Side-chain requirements for a minibinder against Cas2

An exposed β-sheet poses a problem of chemical fit: a partner must cover its aliphatic side chains closely enough to exclude water, without crowding them or burying nearby charges unpaired. The site examined here, on the CRISPR-associated endoribonuclease Cas2 from the TACK group, presented such a mixture of isoleucine, valine and charged residues.

The target sequence was: MQYILVYDVSEDDVRNKLRRLLEDYGAKRIQYSAFTAELEEPQLMEIMQKAERLLRGVNGSLIAIPVCSKDESKRISIGRRMEETTVF

The starting minibinder, of 90 residues, was: SSFDERILRVIDRLLADIAEAINDPEILAEDADEFEEFLDELEAILREIAREDPELAPEAQALLRRLRELQARIRAFRRREAAKKAKASH

Here is the predicted structure of the unmutated complex.
């Protein structure tokens, strides 16, 4: 499934670690804090778990927004799936 | 509503960043396809929020108007580039 991954983190060290984390899973950078990635659910969960550890104790967030590349899935699932995506 | 509100704030920031980036004609010439594809994805998200959440619909529609302006700027750039090719090949 296609995801848009966006982080908002002031701490440079944590931001760089999040960027490297996303790149390690094959995410493509669109702009400064925004990436796209084709991920399976286990891979997304690994990313969110690792991001949770990186964000512990700092003021910041990572949000994953599911965007299906298939027209029917894209139309139906976006709203409720977004609420189920882990955000720190 | 709080998750959808956070998504709208994220999209607001992304649209501002894209608007700034495409002011640079070199960036636009290199990345027009990627920006257009990304804007299409954001449009689907905003349409869904506008349809499903009446309290957030006005904000989602305001963002849709801004998004469509960016799409129009990219399409105008592409038309101008296509016209240059047509004249060069006469």
């Amino acid at each position: 499934m296609q995801y848009i991954l966006v982080y908002d983190v002031s701490e440079d060290d944590v931001r760089n670690k999040l960027r490297r984390l996303l790149e390690d899973y094959g995410a493509k950078r669109i702009q400064y804090s925004a990436f796209t990635a084709e991920l399976e659910e286990p891979q997304l969960m690994e990313i969110m778990q690792k991001a949770e550890r990186l964000l512990r104790g700092v003021n910041g967030s990572l949000i994953a927004i599911p965007v299906c590349s298939k027209d029917e899935s894209k139309r139906i699932s976006i709203g409720r799936r977004m609420e189920e995506t882990t955000v720190f | 509503s709080s998750f959808d509100e956070r998504i709208l704030r994220v999209i607001d920031r992304l649209l501002a960043d894209i608007a700034e980036a495409i002011n640079d004609p070199e960036i636009l010439a290199e990345d027009a396809d990627e920006f257009e594809e990304f804007l299409d994805e954001l449009e689907a998200i905003l349409r869904e929020i506008a349809r499903e959440d009446p309290e957030l619909a006005p904000e989602a529609q305001a963002l849709l108007r801004r998004l469509r302006e960016l799409q129009a700027r990219i399409r105008a750039f592409r038309r101008r580039e296509a016209a240059k090719k047509a004249k060069a090949s006469h």

All structures and binding outcomes were computed, and none was supported by experiment. Each design was made from the best one so far, termed the reference, and compared with it. Substitutions were confined to the binder, and residues below are the binder's unless assigned to the target.

1. The first design combined p.Phe3Leu and p.Ile7Val in helix 1, where Phe3 had rested against target Ile63, Met82 and Glu83, and Ile7 against target Ile65. Predicted binding was worse than that of the reference, which was retained. The variant could not be placed reliably on the target. Lost hydrophobic bulk may have been responsible, but the two effects could not be separated.

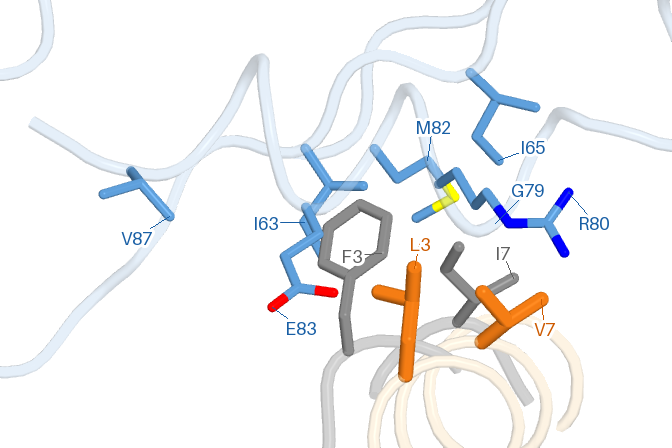
Substitutions p.Phe3Leu and p.Ile7Val with target Ile63, Ile65, Met82 and Glu83, showing old side chains in gray, new ones in orange and target residues in blue. Only one of the repeated predictions is pictured each time, with dashes for its possible hydrogen bonds; the description keeps to bonds found in a majority of the models.

2. In helix 2, p.Ala44Val enlarged a residue that had no consistent contact with the target. According to the model, this likely had no effect on binding, and it was not kept. Val44 only grazed target Val67, while the binder shifted and Phe3 met target Ile76. The added methyl groups probably buried too little surface to matter.

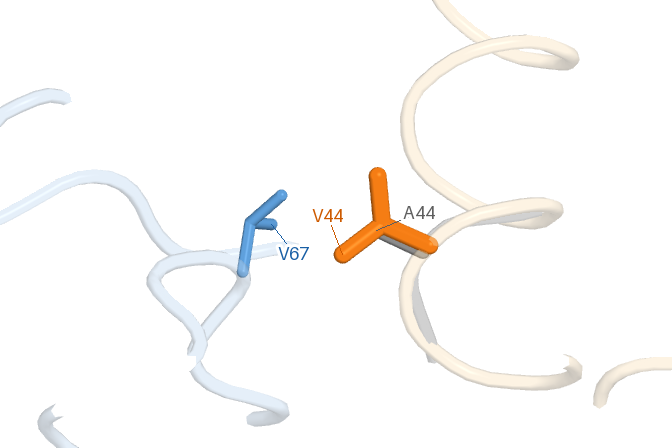
Substitution p.Ala44Val beside target Val67, with the earlier binder superposed on the new pose.

3. The substitution p.Ile45Val shortened a helix 2 side chain that lay against target Ile65. Compared computationally with the reference, the variant was judged to bind better and replaced it. Val45 kept the same partner, so the contacts did not explain the gain, although a smaller branched residue may have fitted more easily.

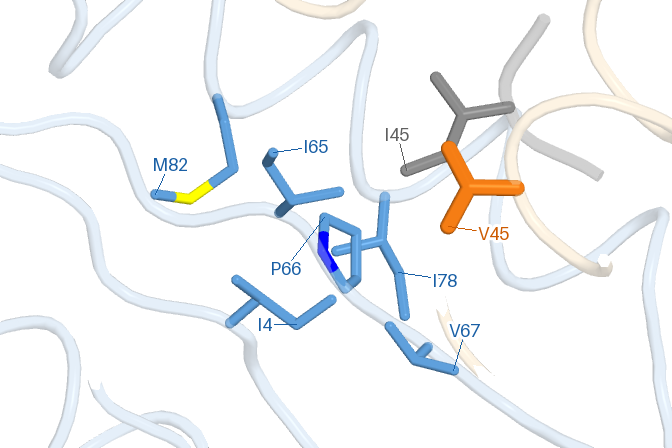
Substitution p.Ile45Val among target Ile4, Ile65, Val67 and Ile78.

4. One turn earlier in that helix, p.Glu41Asp altered a residue in contact with target Val67. It was predicted to strengthen binding and was carried forward. Asp41 still touched target Val67. With charge and partner unchanged, one possible advantage was that a shorter side chain had less flexibility to lose on binding.

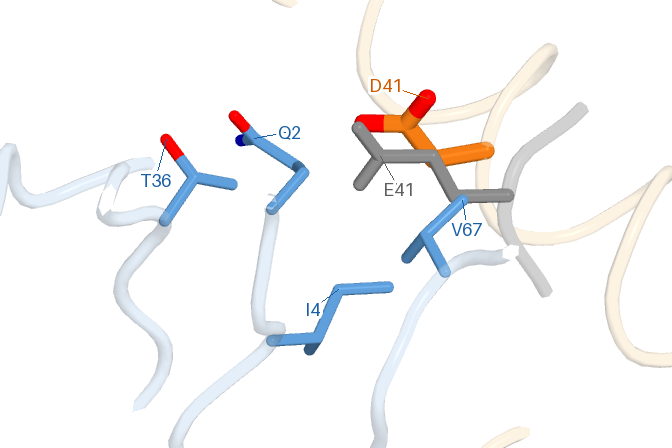
Substitution p.Glu41Asp with target Gln2, Ile4, Thr36 and Val67.

5. This design paired p.Asp17Tyr in helix 1 with p.Leu42Tyr in helix 2. Asp17 had brushed target Gln31, and Leu42 had covered target Ile4. Modelled binding was far worse than that of the reference, and both were discarded. No dependable binding arrangement emerged. Either ring might have crowded the interface, and Tyr42 would also have brought a hydroxyl into an aliphatic contact.

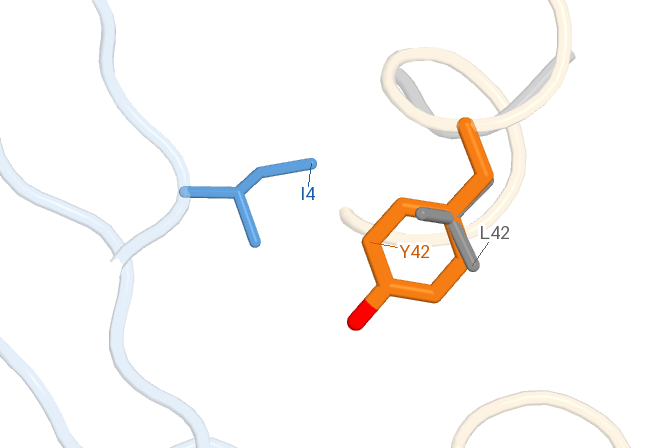
Substitution p.Leu42Tyr beside target Ile4, with the variant superposed on the earlier pose.

6. The substitutions p.Phe3His and p.Val10Met both fell in helix 1. Phe3 had contacted target Ile63, Gly79 and Glu83, and Val10 had sat on target Val6. The model indicated that the pair likely diminished binding greatly, so the reference stood. The binder's placement became uncertain. A polar imidazole may have suited the hydrophobic surface poorly, or methionine may have needed more room than valine.

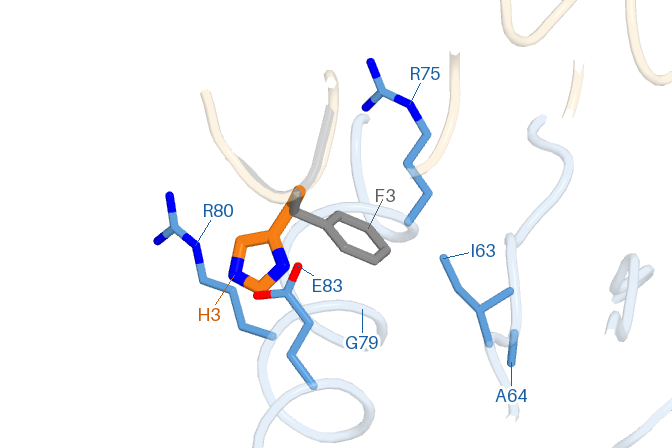
Substitution p.Phe3His near target Ile63, Gly79 and Glu83, with the variant overlaid on the earlier pose.

7. Next, p.Val10Glu and p.Phe35Leu replaced the helix 1 partner of target Val6 and a helix 2 partner of target Ile30. The variant's computed binding was judged worse, and it was set aside. Glu10 remained on target Val6, Leu35 and Ala21 met target Tyr32, and Phe3 lost target Glu83. Placing a carboxylate against valine plausibly carried a desolvation cost, though losing the ring on target Ile30 could also have contributed.

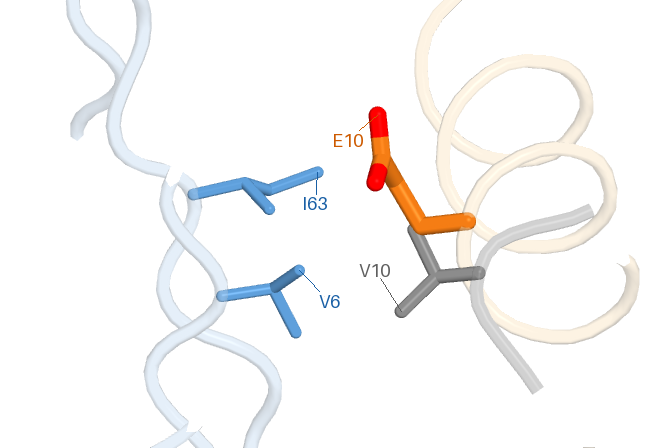
Substitution p.Val10Glu with target Val6 and Ile63.

8. The pair p.Arg6Tyr and p.Ile49Val followed. Arg6, in helix 1, had hydrogen-bonded to target Ser61 and leaned on target Ile63, whereas Ile49, in helix 2, had no persistent target partner. The pair was predicted to weaken binding severely and was dropped. Tyr6 and Val10 both touched target Ile63, but the hydrogen bond was gone and Val49 stayed out of contact. The ring perhaps could not replace arginine's flexible polar reach.

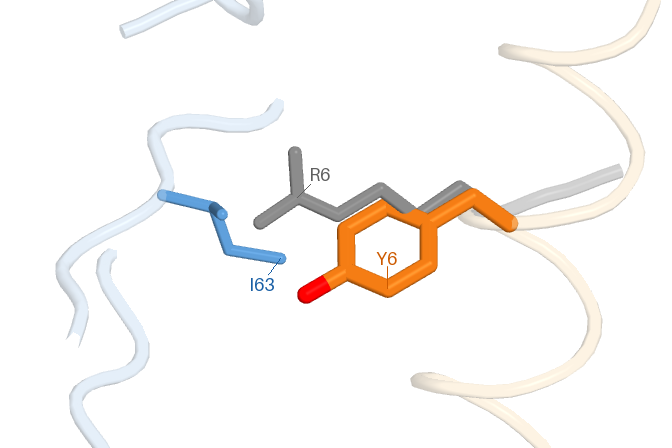
Substitution p.Arg6Tyr beside target Ile63, with the earlier binder superposed on the new pose.

9. In helix 2, p.Glu34Asp was combined with p.Ile49Gln. Glu34 had only skimmed target Ile30, and Ile49 lacked any regular target contact. Expected binding was better than that of the reference, and both were adopted. Asp34 formed a salt bridge with target Lys28, while Gln49 remained unengaged. Charge pairing was the more evident explanation, although neither substitution was tested alone.

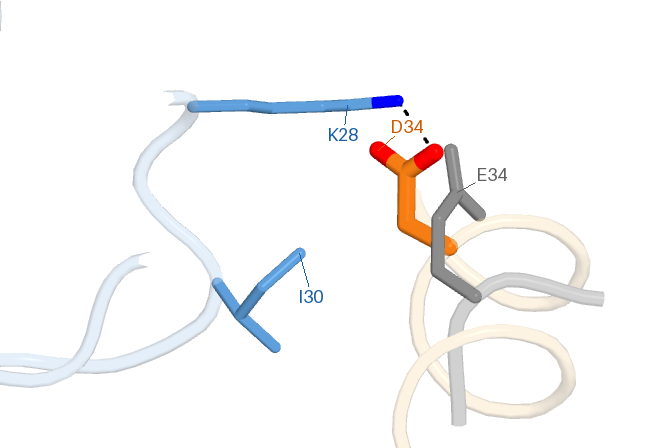
Substitution p.Glu34Asp with target Lys28 and Ile30.

10. The helix 1 substitutions p.Leu14Phe and p.Asp17Glu lengthened two lightly engaged residues, Leu14 near target Val6 and Ala34, and Asp17 near target Gln31. From the model, they likely reduced binding by a large margin, and neither was kept. No convincing complex was obtained. Leucine's light contact may not have meant that there was space for a rigid ring.

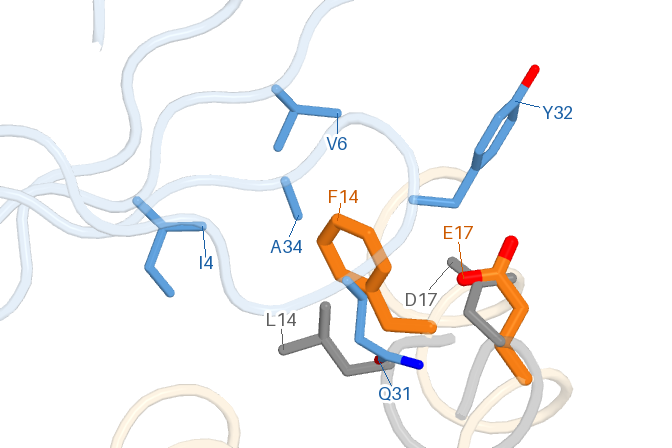
Substitutions p.Leu14Phe and p.Asp17Glu with target Val6, Gln31, Tyr32 and Ala34.

11. This design joined p.Ile7Val to p.Ala44Arg. Ile7 had rested on target Ile65, and Ala44 had marginal contact with target Val67. Its predicted binding was judged better, making it the reference. Val7 preserved its contact, while Arg44 extended along target Val67, Cys68 and Lys70 and hydrogen-bonded to the backbone of that cysteine. These additions may have outweighed repulsion from the nearby target Lys70, though the share due to Val7 was unresolved.

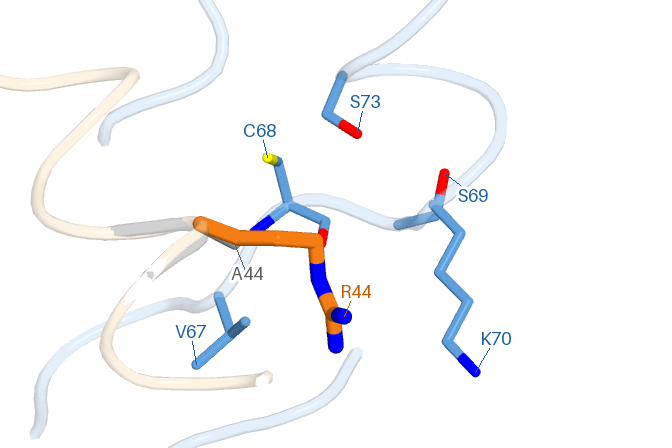
Substitution p.Ala44Arg with target Val67, Cys68 and Lys70, the earlier binder being overlaid on the new pose.

12. The substitutions p.Leu42Trp and p.Gln49Val changed, respectively, a residue seated on target Ile4 and one without a stable target contact. They weakened modelled binding greatly and were rejected. The calculation gave no trustworthy orientation for the binder. Together with design 5, this suggested that position 42 could not accommodate a large aromatic group, although both designs carried a second change.

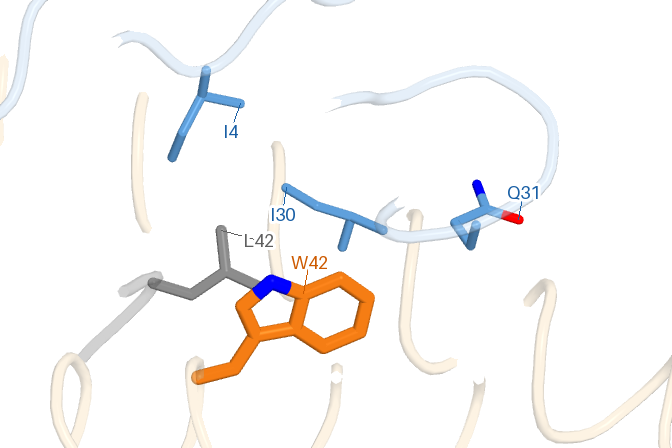
Substitution p.Leu42Trp with target Ile4, Ile30 and Gln31.

13. Two phenylalanines were replaced through p.Phe3Ser and p.Phe35Trp, the first having covered target Ile63 and the second target Ile30. Computed binding was worse than that of the reference, which remained in place. Ser3 made no lasting contact, and Trp35 exchanged packing for a hydrogen bond to the backbone of target Ile30. That bond apparently did not repay the hydrophobic contact lost.

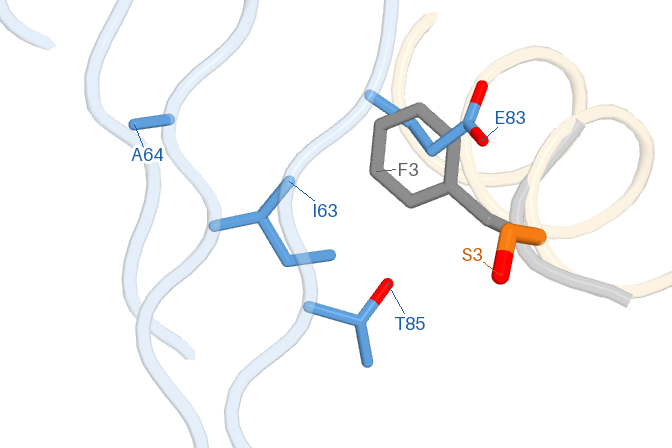
Substitution p.Phe3Ser with target Ile63, Ala64, Glu83 and Thr85.

14. The next design carried p.Phe3Met and p.Leu14Phe. Phe3 had lain on target Ile63, and Leu14 had lightly met target Val6, Gln31 and Ala34. The model suggested that binding was likely much diminished, and the reference was kept. The complex was too uncertain for contacts to be assigned. Phe14 was shared with design 10, which again pointed to crowding, but loss of the ring at position 3 may have added to the cost.

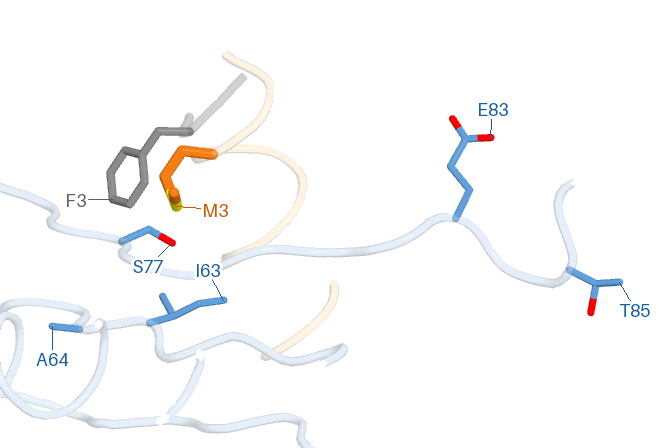
Substitution p.Phe3Met with target Ile63, Ala64, Ser77 and Glu83.

15. The substitution p.Phe3Tyr, at the contact with target Ile63, accompanied p.Glu48Gln in helix 2, where the glutamate had just reached target Arg81. The variant was judged in the model to bind better and became the reference. Tyr3 retained the packing and hydrogen-bonded to the backbone of target Ala64, while Gln48 skirted target Ile76, Ser77 and Ile78. Val10 also gained target Ile63, and Phe38 target Thr36. The hydroxyl plausibly anchored the ring, although removing the charge at position 48 may have helped too.

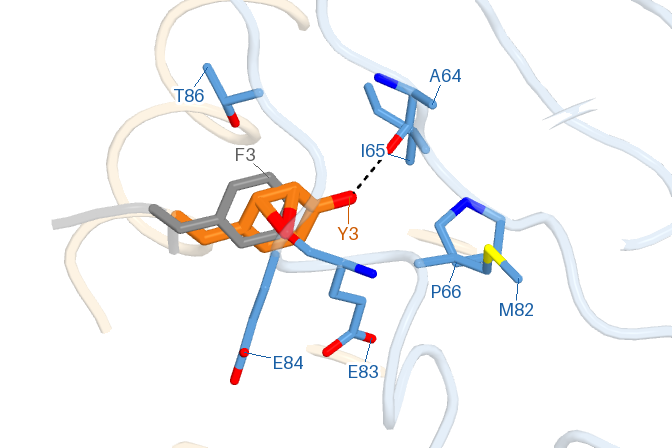
Substitution p.Phe3Tyr with target Ala64, Ile65, Pro66 and Met82.

16. The single substitution p.Tyr3Leu removed the phenol that had engaged target Ile63 and the backbone of target Ala64. It was predicted to weaken binding and was not retained. Leu3 scarcely reached target Ile63 and lacked the hydrogen bond. This comparison isolated position 3, and suggested that hydrophobicity could not stand in for tyrosine's reach and hydroxyl.

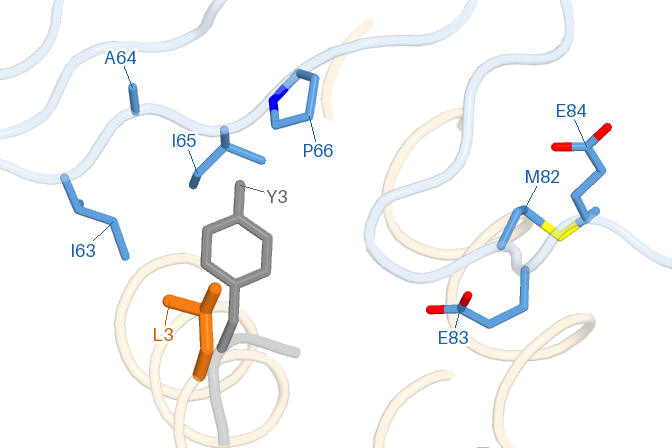
Substitution p.Tyr3Leu with target Ile63, Ala64, Ile65 and Pro66.

Design 15 was the best overall, with a confidently modelled interface and predicted binding far better than that of the starting minibinder. It carried p.Phe3Tyr, p.Ile7Val, p.Glu34Asp, p.Glu41Asp, p.Ala44Arg, p.Ile45Val, p.Glu48Gln and p.Ile49Gln.

Its sequence was: SSYDERVLRVIDRLLADIAEAINDPEILAEDADDFEEFLDDLERVLRQQAREDPELAPEAQALLRRLRELQARIRAFRRREAAKKAKASH

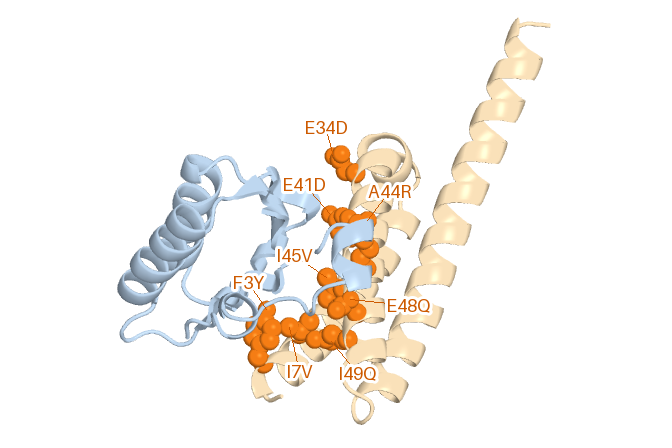
The final complex, with the target in pale blue, the binder in pale orange and side chains differing from the start as orange spheres.

Taken together, the predictions favored a core of modest aliphatic side chains over the target's strands: Val7 and Val45 on target Ile65, Val10 and Leu14 on target Val6, and Leu42 on target Ile4. Phe38, which was never varied, extended this cover to target Ile30 and Thr36. Position 3 was best served by tyrosine, which combined packing on target Ile63 with a backbone hydrogen bond. Around the core, the predictions favored short acids, with Asp34 paired to target Lys28 and Asp41 beside target Val67, and long arginines, with Arg6 on target Ile63 and Arg44 reaching the backbone of target Cys68. They disfavored aromatic residues at positions 14 and 42, glutamate or methionine at 10, tyrosine at 6, replacement of Phe35, and loss of the six-membered ring at 3. Most of these preferences were inferred from paired substitutions, and only those for Val45, Asp41 and tyrosine over leucine at position 3 rested on single changes.